# Fitting a minibinder to a STAS/SEC14 domain

A surface that mixes nonpolar, polar and charged side chains poses a double problem: a binder must shield the greasy groups from water without stranding a charge or hydrogen-bonding group. The site considered here, formed by helices and loops of a bacterial STAS/SEC14 domain-containing protein, was such a surface.

Target sequence: MMKEELVRIDKSKNRIYLYLEGFMDVDRARKLHDAYKEAISQCTPGFTVVTFAEDYKPGTPEVQELLRKMAKMAEHAGCRKVARVVGKTPLGGMQINRIVKSQATYPSRHFATAEEADAYLDSGEDE

Starting minibinder, 93 residues: SQDELLAEVQKLHAEFMRKLKEKKAANKAAVGSPGYEKVKSEIKDDEDPTKVVKGFLKKAGKKQAAGIPLTKKEADIAKQALIMLKSLLLEMQ

Here is the predicted structure of the unmutated complex.
Amino acid sequence: MMKEELVRIDKSKNRIYLYLEGFMDVDRARKLHDAYKEAISQCTPGFTVVTFAEDYKPGTPEVQELLRKMAKMAEHAGCRKVARVVGKTPLGGMQINRIVKSQATYPSRHFATAEEADAYLDSGEDE
Amino acid sequence: SQDELLAEVQKLHAEFMRKLKEKKAANKAAVGSPGYEKVKSEIKDDEDPTKVVKGFLKKAGKKQAAGIPLTKKEADIAKQALIMLKSLLLEMQ
Repeated sequence: MMKEELVRIDKSKNRIYLYLEGFMDVDRARKLHDAYKEAISQCTPGFTVVTFAEDYKPGTPEVQELLRKMAKMAEHAGCRKVARVVGKTPLGGMQINRIVKSQATYPSRHFATAEEADAYLDSGEDE
Repeated sequence: SQDELLAEVQKLHAEFMRKLKEKKAANKAAVGSPGYEKVKSEIKDDEDPTKVVKGFLKKAGKKQAAGIPLTKKEADIAKQALIMLKSLLLEMQ
């Protein structure tokens, strides 16, 4: 049985659900990177991503490098936009946002709920 | 100790703010030079980690002055701020 906290795909929406919640050590970041790579291979250009980072804490340099690789992979594969679900303490989400902005050009925005995140991605808005 | 943790966060925050001010001044001086590329920096207040850290330090400082220890969550935020500030400082090198 696959752990649901890494990656989930909704092929009907061409959408990946990426789970960064909880403590992120290097081993988990590596598994997340590999799972994301596999999920991207099952999607088509123009795919969208919901990133769950409500309880994500800023990662170490090694974790950050893996997140950079993930952002590059998404850019190269034609990611259209990302919605990030963030919580009360925004520093983790801000780290992810800075990493994404440094590696990719696709829009990304922050939301309080998964429902808002899905609605943003469903709307077809450019930003 | 919590005091040492807060002091380090304050130190790195101040160091980053100093370097950011220096970088902005250098960019201003480069305006109008041949080959100058316009540096566009748009940071919304809610997307600025230095403002989040500043707000945290203000609150934590009030508790420290009152002799009130930080909660576990507050101490964790201080550790997160430290990691974030170290990352920001590396980006400036």

Nothing here was measured; every structure and outcome was computed. Each step was made on the best design so far, called the reference, and compared with it.

## Step 1: E91->Y

In the prediction, E91->Y rendered the binder less sticky toward the target. An aromatic ring replaced an acid on helix 3, but neither design could be placed reliably on the target, so contacts offered no explanation. The starting design remained the reference.

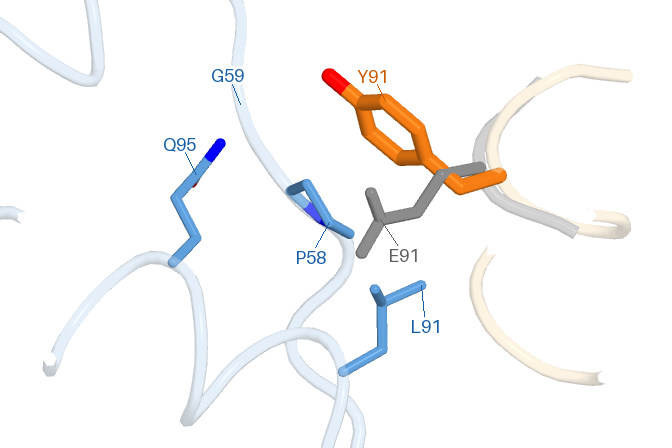
E91->Y near target P58, G59, L91 and Q95, with the old binder laid onto the new pose, the old side chain gray, the new one orange and target residues blue. Only one of the repeated predictions is pictured each time, with dashes for its possible hydrogen bonds; the text goes by what most predictions agree on, which may be fewer bonds.

## Step 2: V52->Y

Under V52->Y, interaction with the target was predicted to be favoured. A defined pose emerged, with the helix 2 tyrosine lying against target P90, L91 and M94. Its ring probably covered nonpolar surface that the short valine could not reach. This variant became the reference.

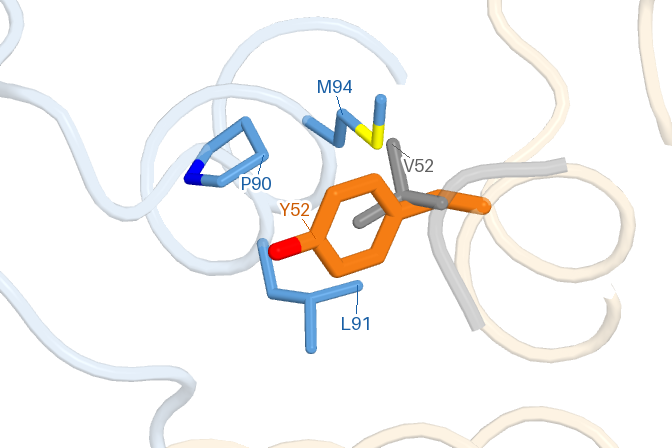
V52->Y beside target P90, L91 and M94.

## Step 3: V31->P

With V31->P, the modelled interface became stronger. Neither residue at this loop position made lasting contact with the target, yet the pose moved. Binder D45 gained a backbone hydrogen bond to target R98 and a salt bridge to target K101, while binder D46 paired with R98. Binder M84 and L90 left target P58 and P61, respectively. Proline may have acted indirectly by stiffening the loop, and it was carried forward.

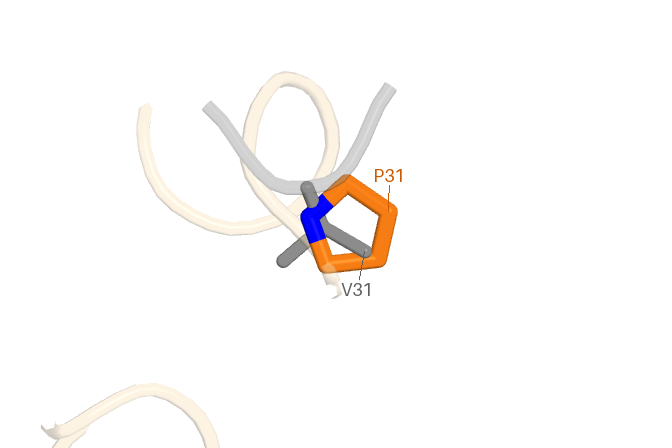
V31->P, with the old binder laid onto the new pose and no target residue near enough to draw.

## Step 4: Q80->I/E91->Y

The Q80->I/E91->Y binder was predicted to bind far more weakly than the reference. On helix 3, Q80 had rested against target K57 and P58, and E91 had formed a salt bridge with target R98. With both polar groups gone, no reliable pose remained, although the blame could not be divided between them.

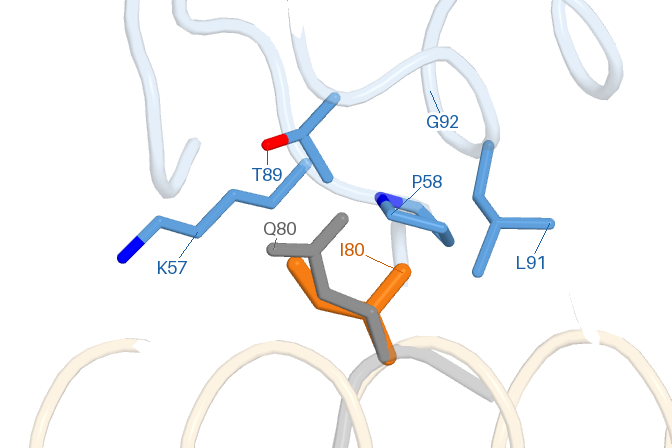
Q80->I laid onto the reference pose, near target K57, P58 and L91.

## Step 5: D45->H

D45->H left the modelled binder less sticky. Histidine on helix 2 still touched target K101, but lost the salt bridge to it and the backbone hydrogen bond to target R98. New contacts elsewhere, with target P58, P61 and R68, apparently did not make up for the missing carboxylate.

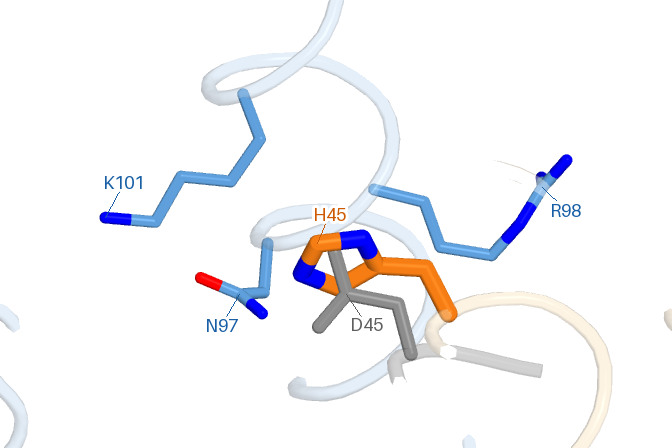
D45->H beside target N97, R98 and K101.

## Step 6: E91->L

Under E91->L, the computed interaction was heavily disfavoured. Leucine could not replace the binder glutamate's salt bridge to target R98, and the complex no longer had a dependable pose. This single substitution suggested that the end of helix 3 needed its negative charge.

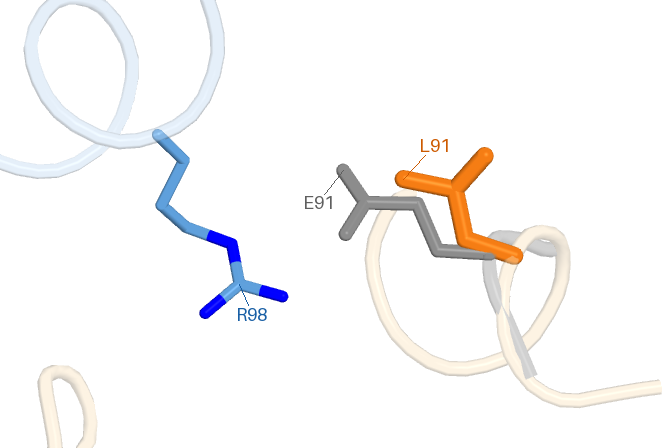
E91->L laid onto the reference pose, near target R98.

## Step 7: I83->A/M84->N

With I83->A/M84->N, the predicted interface became much weaker. On helix 3, I83 had covered target P58, and M84 had lain against target M94 and Q95. The variant could not be placed with confidence. Shrinking one side chain and making its neighbour polar probably removed hydrophobic packing, though neither change was tested alone.

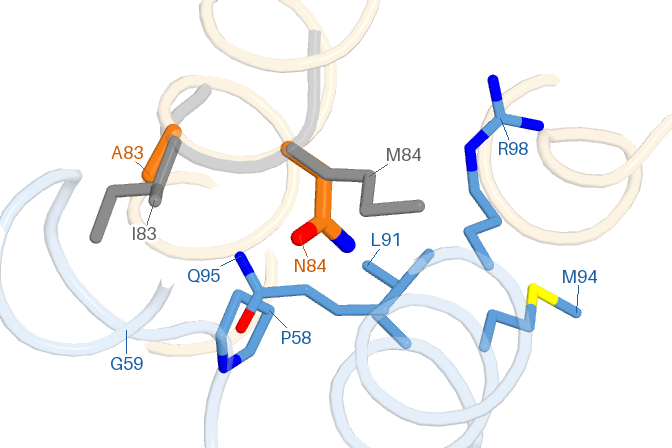
I83->A/M84->N laid onto the reference pose, near target P58, M94 and Q95.

## Step 8: Q80->M/S87->T

The Q80->M/S87->T variant was expected to bind much more weakly than the reference. Binder Q80 had contacted target K57 and P58, while S87, also on helix 3, had hydrogen-bonded to target Q64. No trustworthy pose survived. The lost amide, crowding by threonine's extra methyl group, or both might have been responsible.

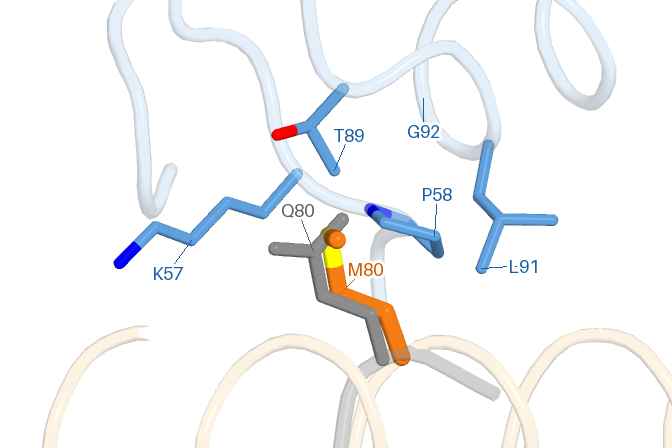
Q80->M laid onto the reference pose, near target K57, P58 and L91.

## Step 9: P49->G

In the model, P49->G made the binder far less sticky. Proline on helix 2 had packed against target M94, which glycine only grazed. Binder D45 lost its hydrogen bond to target R98, binder M84 exchanged target Q95 for L91, and binder E91 gained a salt bridge to target R68. Glycine plausibly cost both nonpolar surface and rigidity.

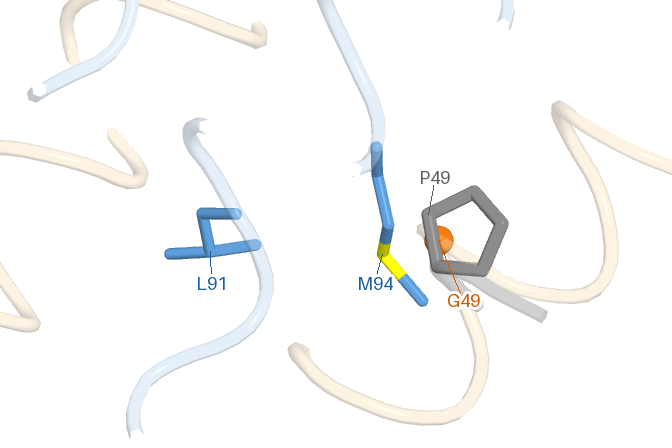
P49->G beside target L91 and M94.

## Step 10: Q80->K

Under Q80->K, interaction was predicted to be strongly disfavoured. The binder glutamine had sat against target K57 and P58, whereas lysine gave no settled pose. Repulsion from K57 was possible, but the variants carrying uncharged isoleucine or methionine had also fared badly. A preference for the amide would fit all three, although those two included second substitutions.

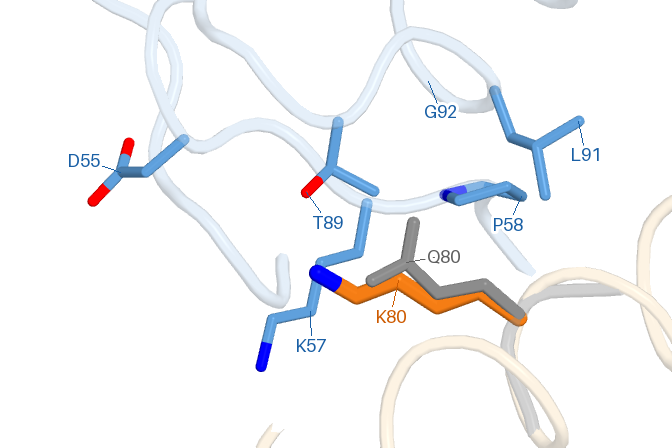
Q80->K laid onto the reference pose, near target D55, K57 and P58.

## Step 11: D45->Y/L88->A

With D45->Y/L88->A, the computed interface became far weaker. The binder tyrosine met target N97 in place of aspartate's links to target R98 and K101. Alanine on helix 3 still touched R98, as leucine had. Binder M84 lost target M94 and Q95, while binder E91 gained target R68. Losing the acid probably contributed, as with histidine, but the smaller residue at 88 may also have mattered.

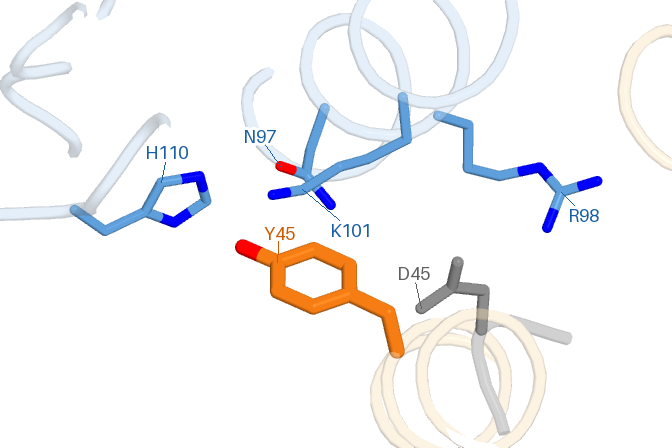
D45->Y beside target N97, R98 and K101.

## Step 12: E91->A

The E91->A binder was computed to bind far more weakly than the reference. Alanine scarcely reached target R98, the pose shifted, and binder D45 lost its hydrogen bond to that arginine. Small and large neutral replacements had now both fared poorly, pointing to the lost salt bridge more than to size.

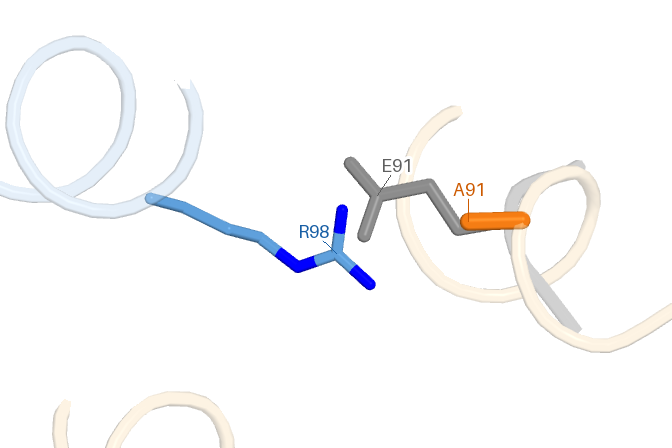
E91->A beside target R98.

## Step 13: K73->M

K73->M was predicted to render the binder much less sticky. The helix 3 lysine had only brushed target T89; methionine settled against target K88 in a shifted pose. Binder Y52 picked up contact with target M94, but binder D45 and D46 lost their polar links to target R98 and K101. The new packing seemed a poor exchange for those charge pairs.

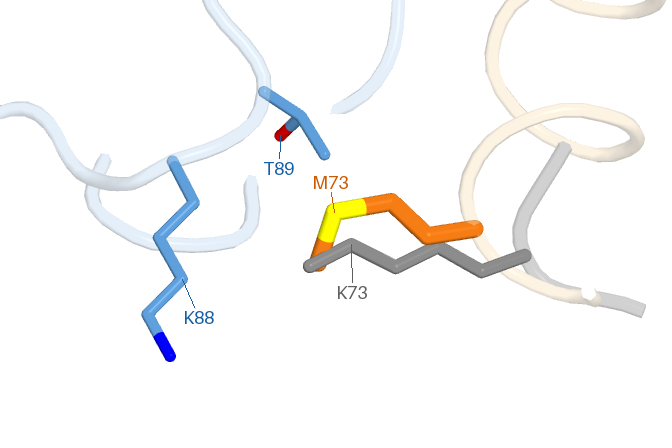
K73->M beside target K88 and T89.

## Step 14: D46->Q

Under D46->Q, the modelled interaction was sharply disfavoured. Aspartate on helix 2 had formed a salt bridge with target R98, which glutamine hardly contacted. A neutral polar group apparently could not stand in for a carboxylate beside this arginine.

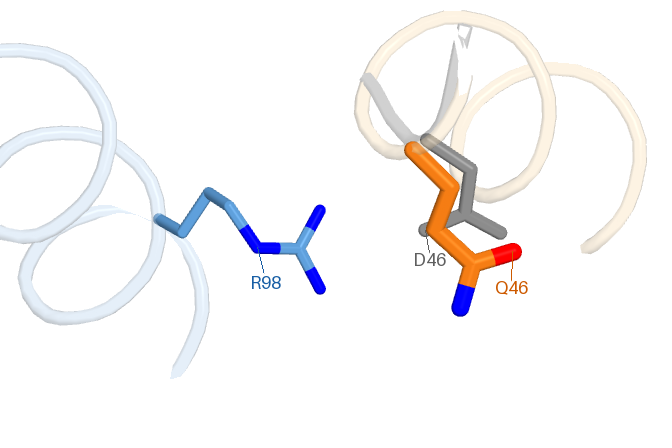
D46->Q beside target R98.

## Step 15: P49->F

With P49->F, the predicted interface became stronger. Phenylalanine kept proline's contact with target M94 and added target L91. Binder S41 also gained a hydrogen bond to target K101, while binder Q80 and M84 reached target L91 and P58, respectively. The order of glycine, proline and phenylalanine suggested that this position rewarded nonpolar surface. The variant became the reference, retaining V52->Y and V31->P.

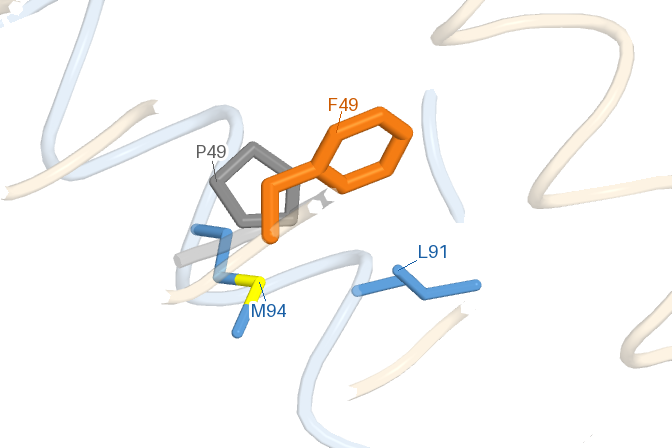
P49->F beside target L91 and M94.

## Step 16: M84->I

The M84->I binder was expected to bind about as strongly as the reference. Isoleucine kept methionine's contacts with target P58 and L91 but gave up target M94 and Q95. A shorter hydrophobic side chain seemed adequate, though it offered no gain and was not kept.

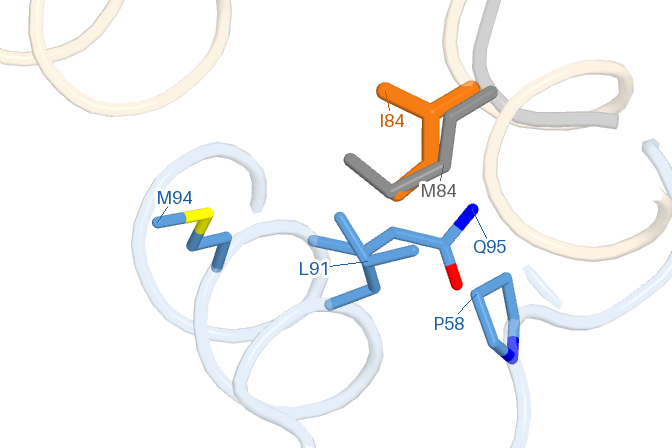
M84->I beside target P58, L91, M94 and Q95.

## Step 17: I77->L

In the prediction, I77->L left the binder about as sticky as before. This helix 3 position traded target T89 for target L91, while binder Q80 lost its own contact with L91. The isomer appeared merely to redistribute packing, and the reference stayed unchanged.

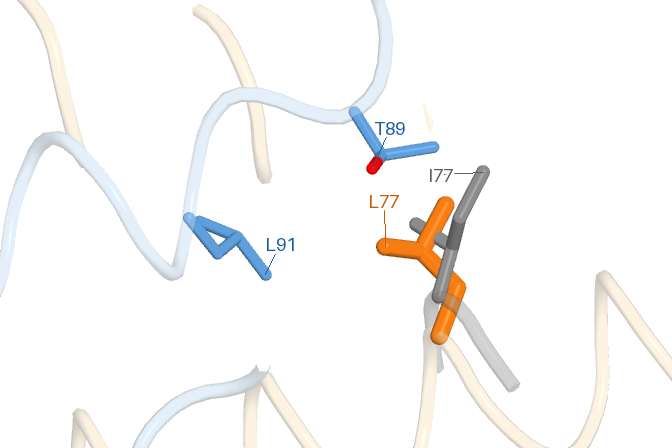
I77->L beside target T89 and L91.

## Step 18: K79->L/M84->F

Under K79->L/M84->F, the computed interaction was favoured. On helix 3, K79 had lacked a stable partner, whereas leucine lay against target F23, which binder Q80 now reached too. Binder F84 retained target P58, L91, M94 and Q95 and added R98. Broader hydrophobic coverage was a likely cause, but neither substitution could be credited alone. Both were carried forward.

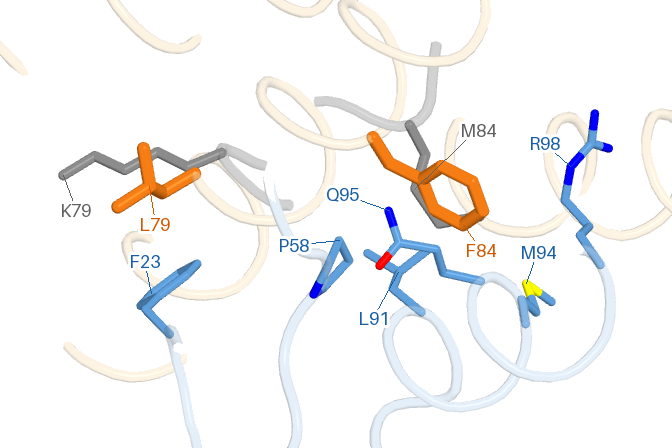
K79->L/M84->F beside target F23, P58, L91, M94, Q95 and R98.

## Step 19: A81->K

With A81->K, the modelled interface became much weaker. Alanine on helix 3 had only skimmed target L91. Lysine pressed against it, while binder D76 lost its packing on target K57, and binder L79 and Q80 left target F23. A long, charged side chain beside that leucine may have nudged the helix away. It was not kept.

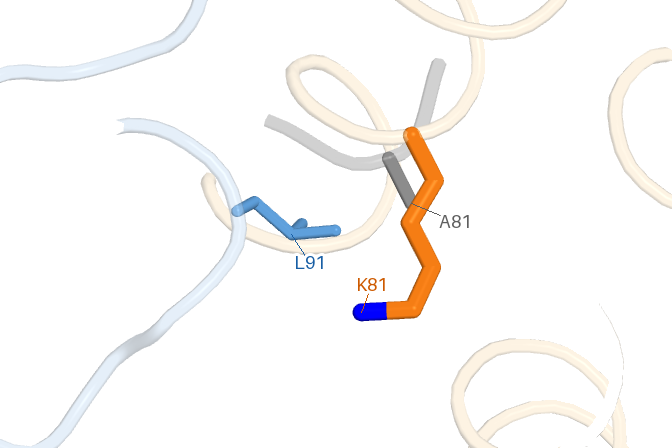
A81->K beside target L91.

## The resulting design

The best design came from step 18 and carried V31->P/P49->F/V52->Y/K79->L/M84->F. It had a confidently modelled interface and was predicted to bind far better than the starting design.

Final sequence: SQDELLAEVQKLHAEFMRKLKEKKAANKAAPGSPGYEKVKSEIKDDEDFTKYVKGFLKKAGKKQAAGIPLTKKEADIALQALIFLKSLLLEMQ

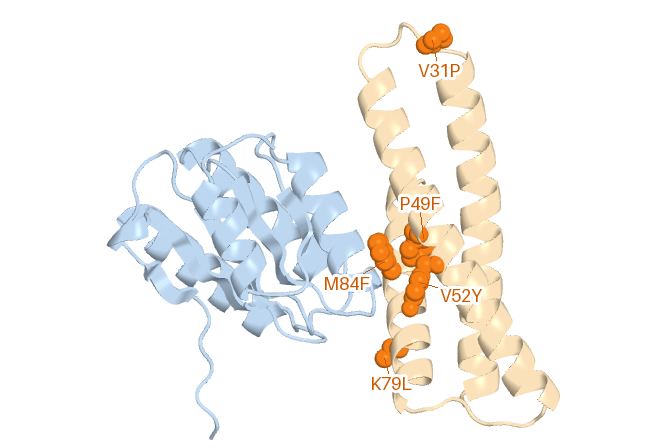
The whole final complex, with the target pale blue, the binder pale orange and side chains that differ from the start as orange spheres.

## What this target wanted from a binder

The predictions favoured aromatic residues at binder positions 49 and 52, together covering target P90, L91 and M94. Binder position 84 suited a sizeable hydrophobic residue, with F84 alongside L79 the best combination tried. Binder L79, Q80 and I83 covered target F23 and P58, while proline at binder position 31 helped from outside the interface.

Around this packing, the predictions favoured acids facing the target's basic residues: binder D45 for target K101, and binder D46 and E91 for target R98. Binder D76 also paired with target K57, and binder S41 and S87 hydrogen-bonded to target K101 and Q64, although none of these three was tested alone. Binder K23 lay near target R98, a possible repulsion left unexplored.

The changes to avoid, according to the predictions, were neutralizing binder positions 45, 46 or 91, replacing Q80, and placing glycine at 49, methionine at 73 or lysine at 81. Added hydrophobic contact was favoured where the surrounding salt bridges survived.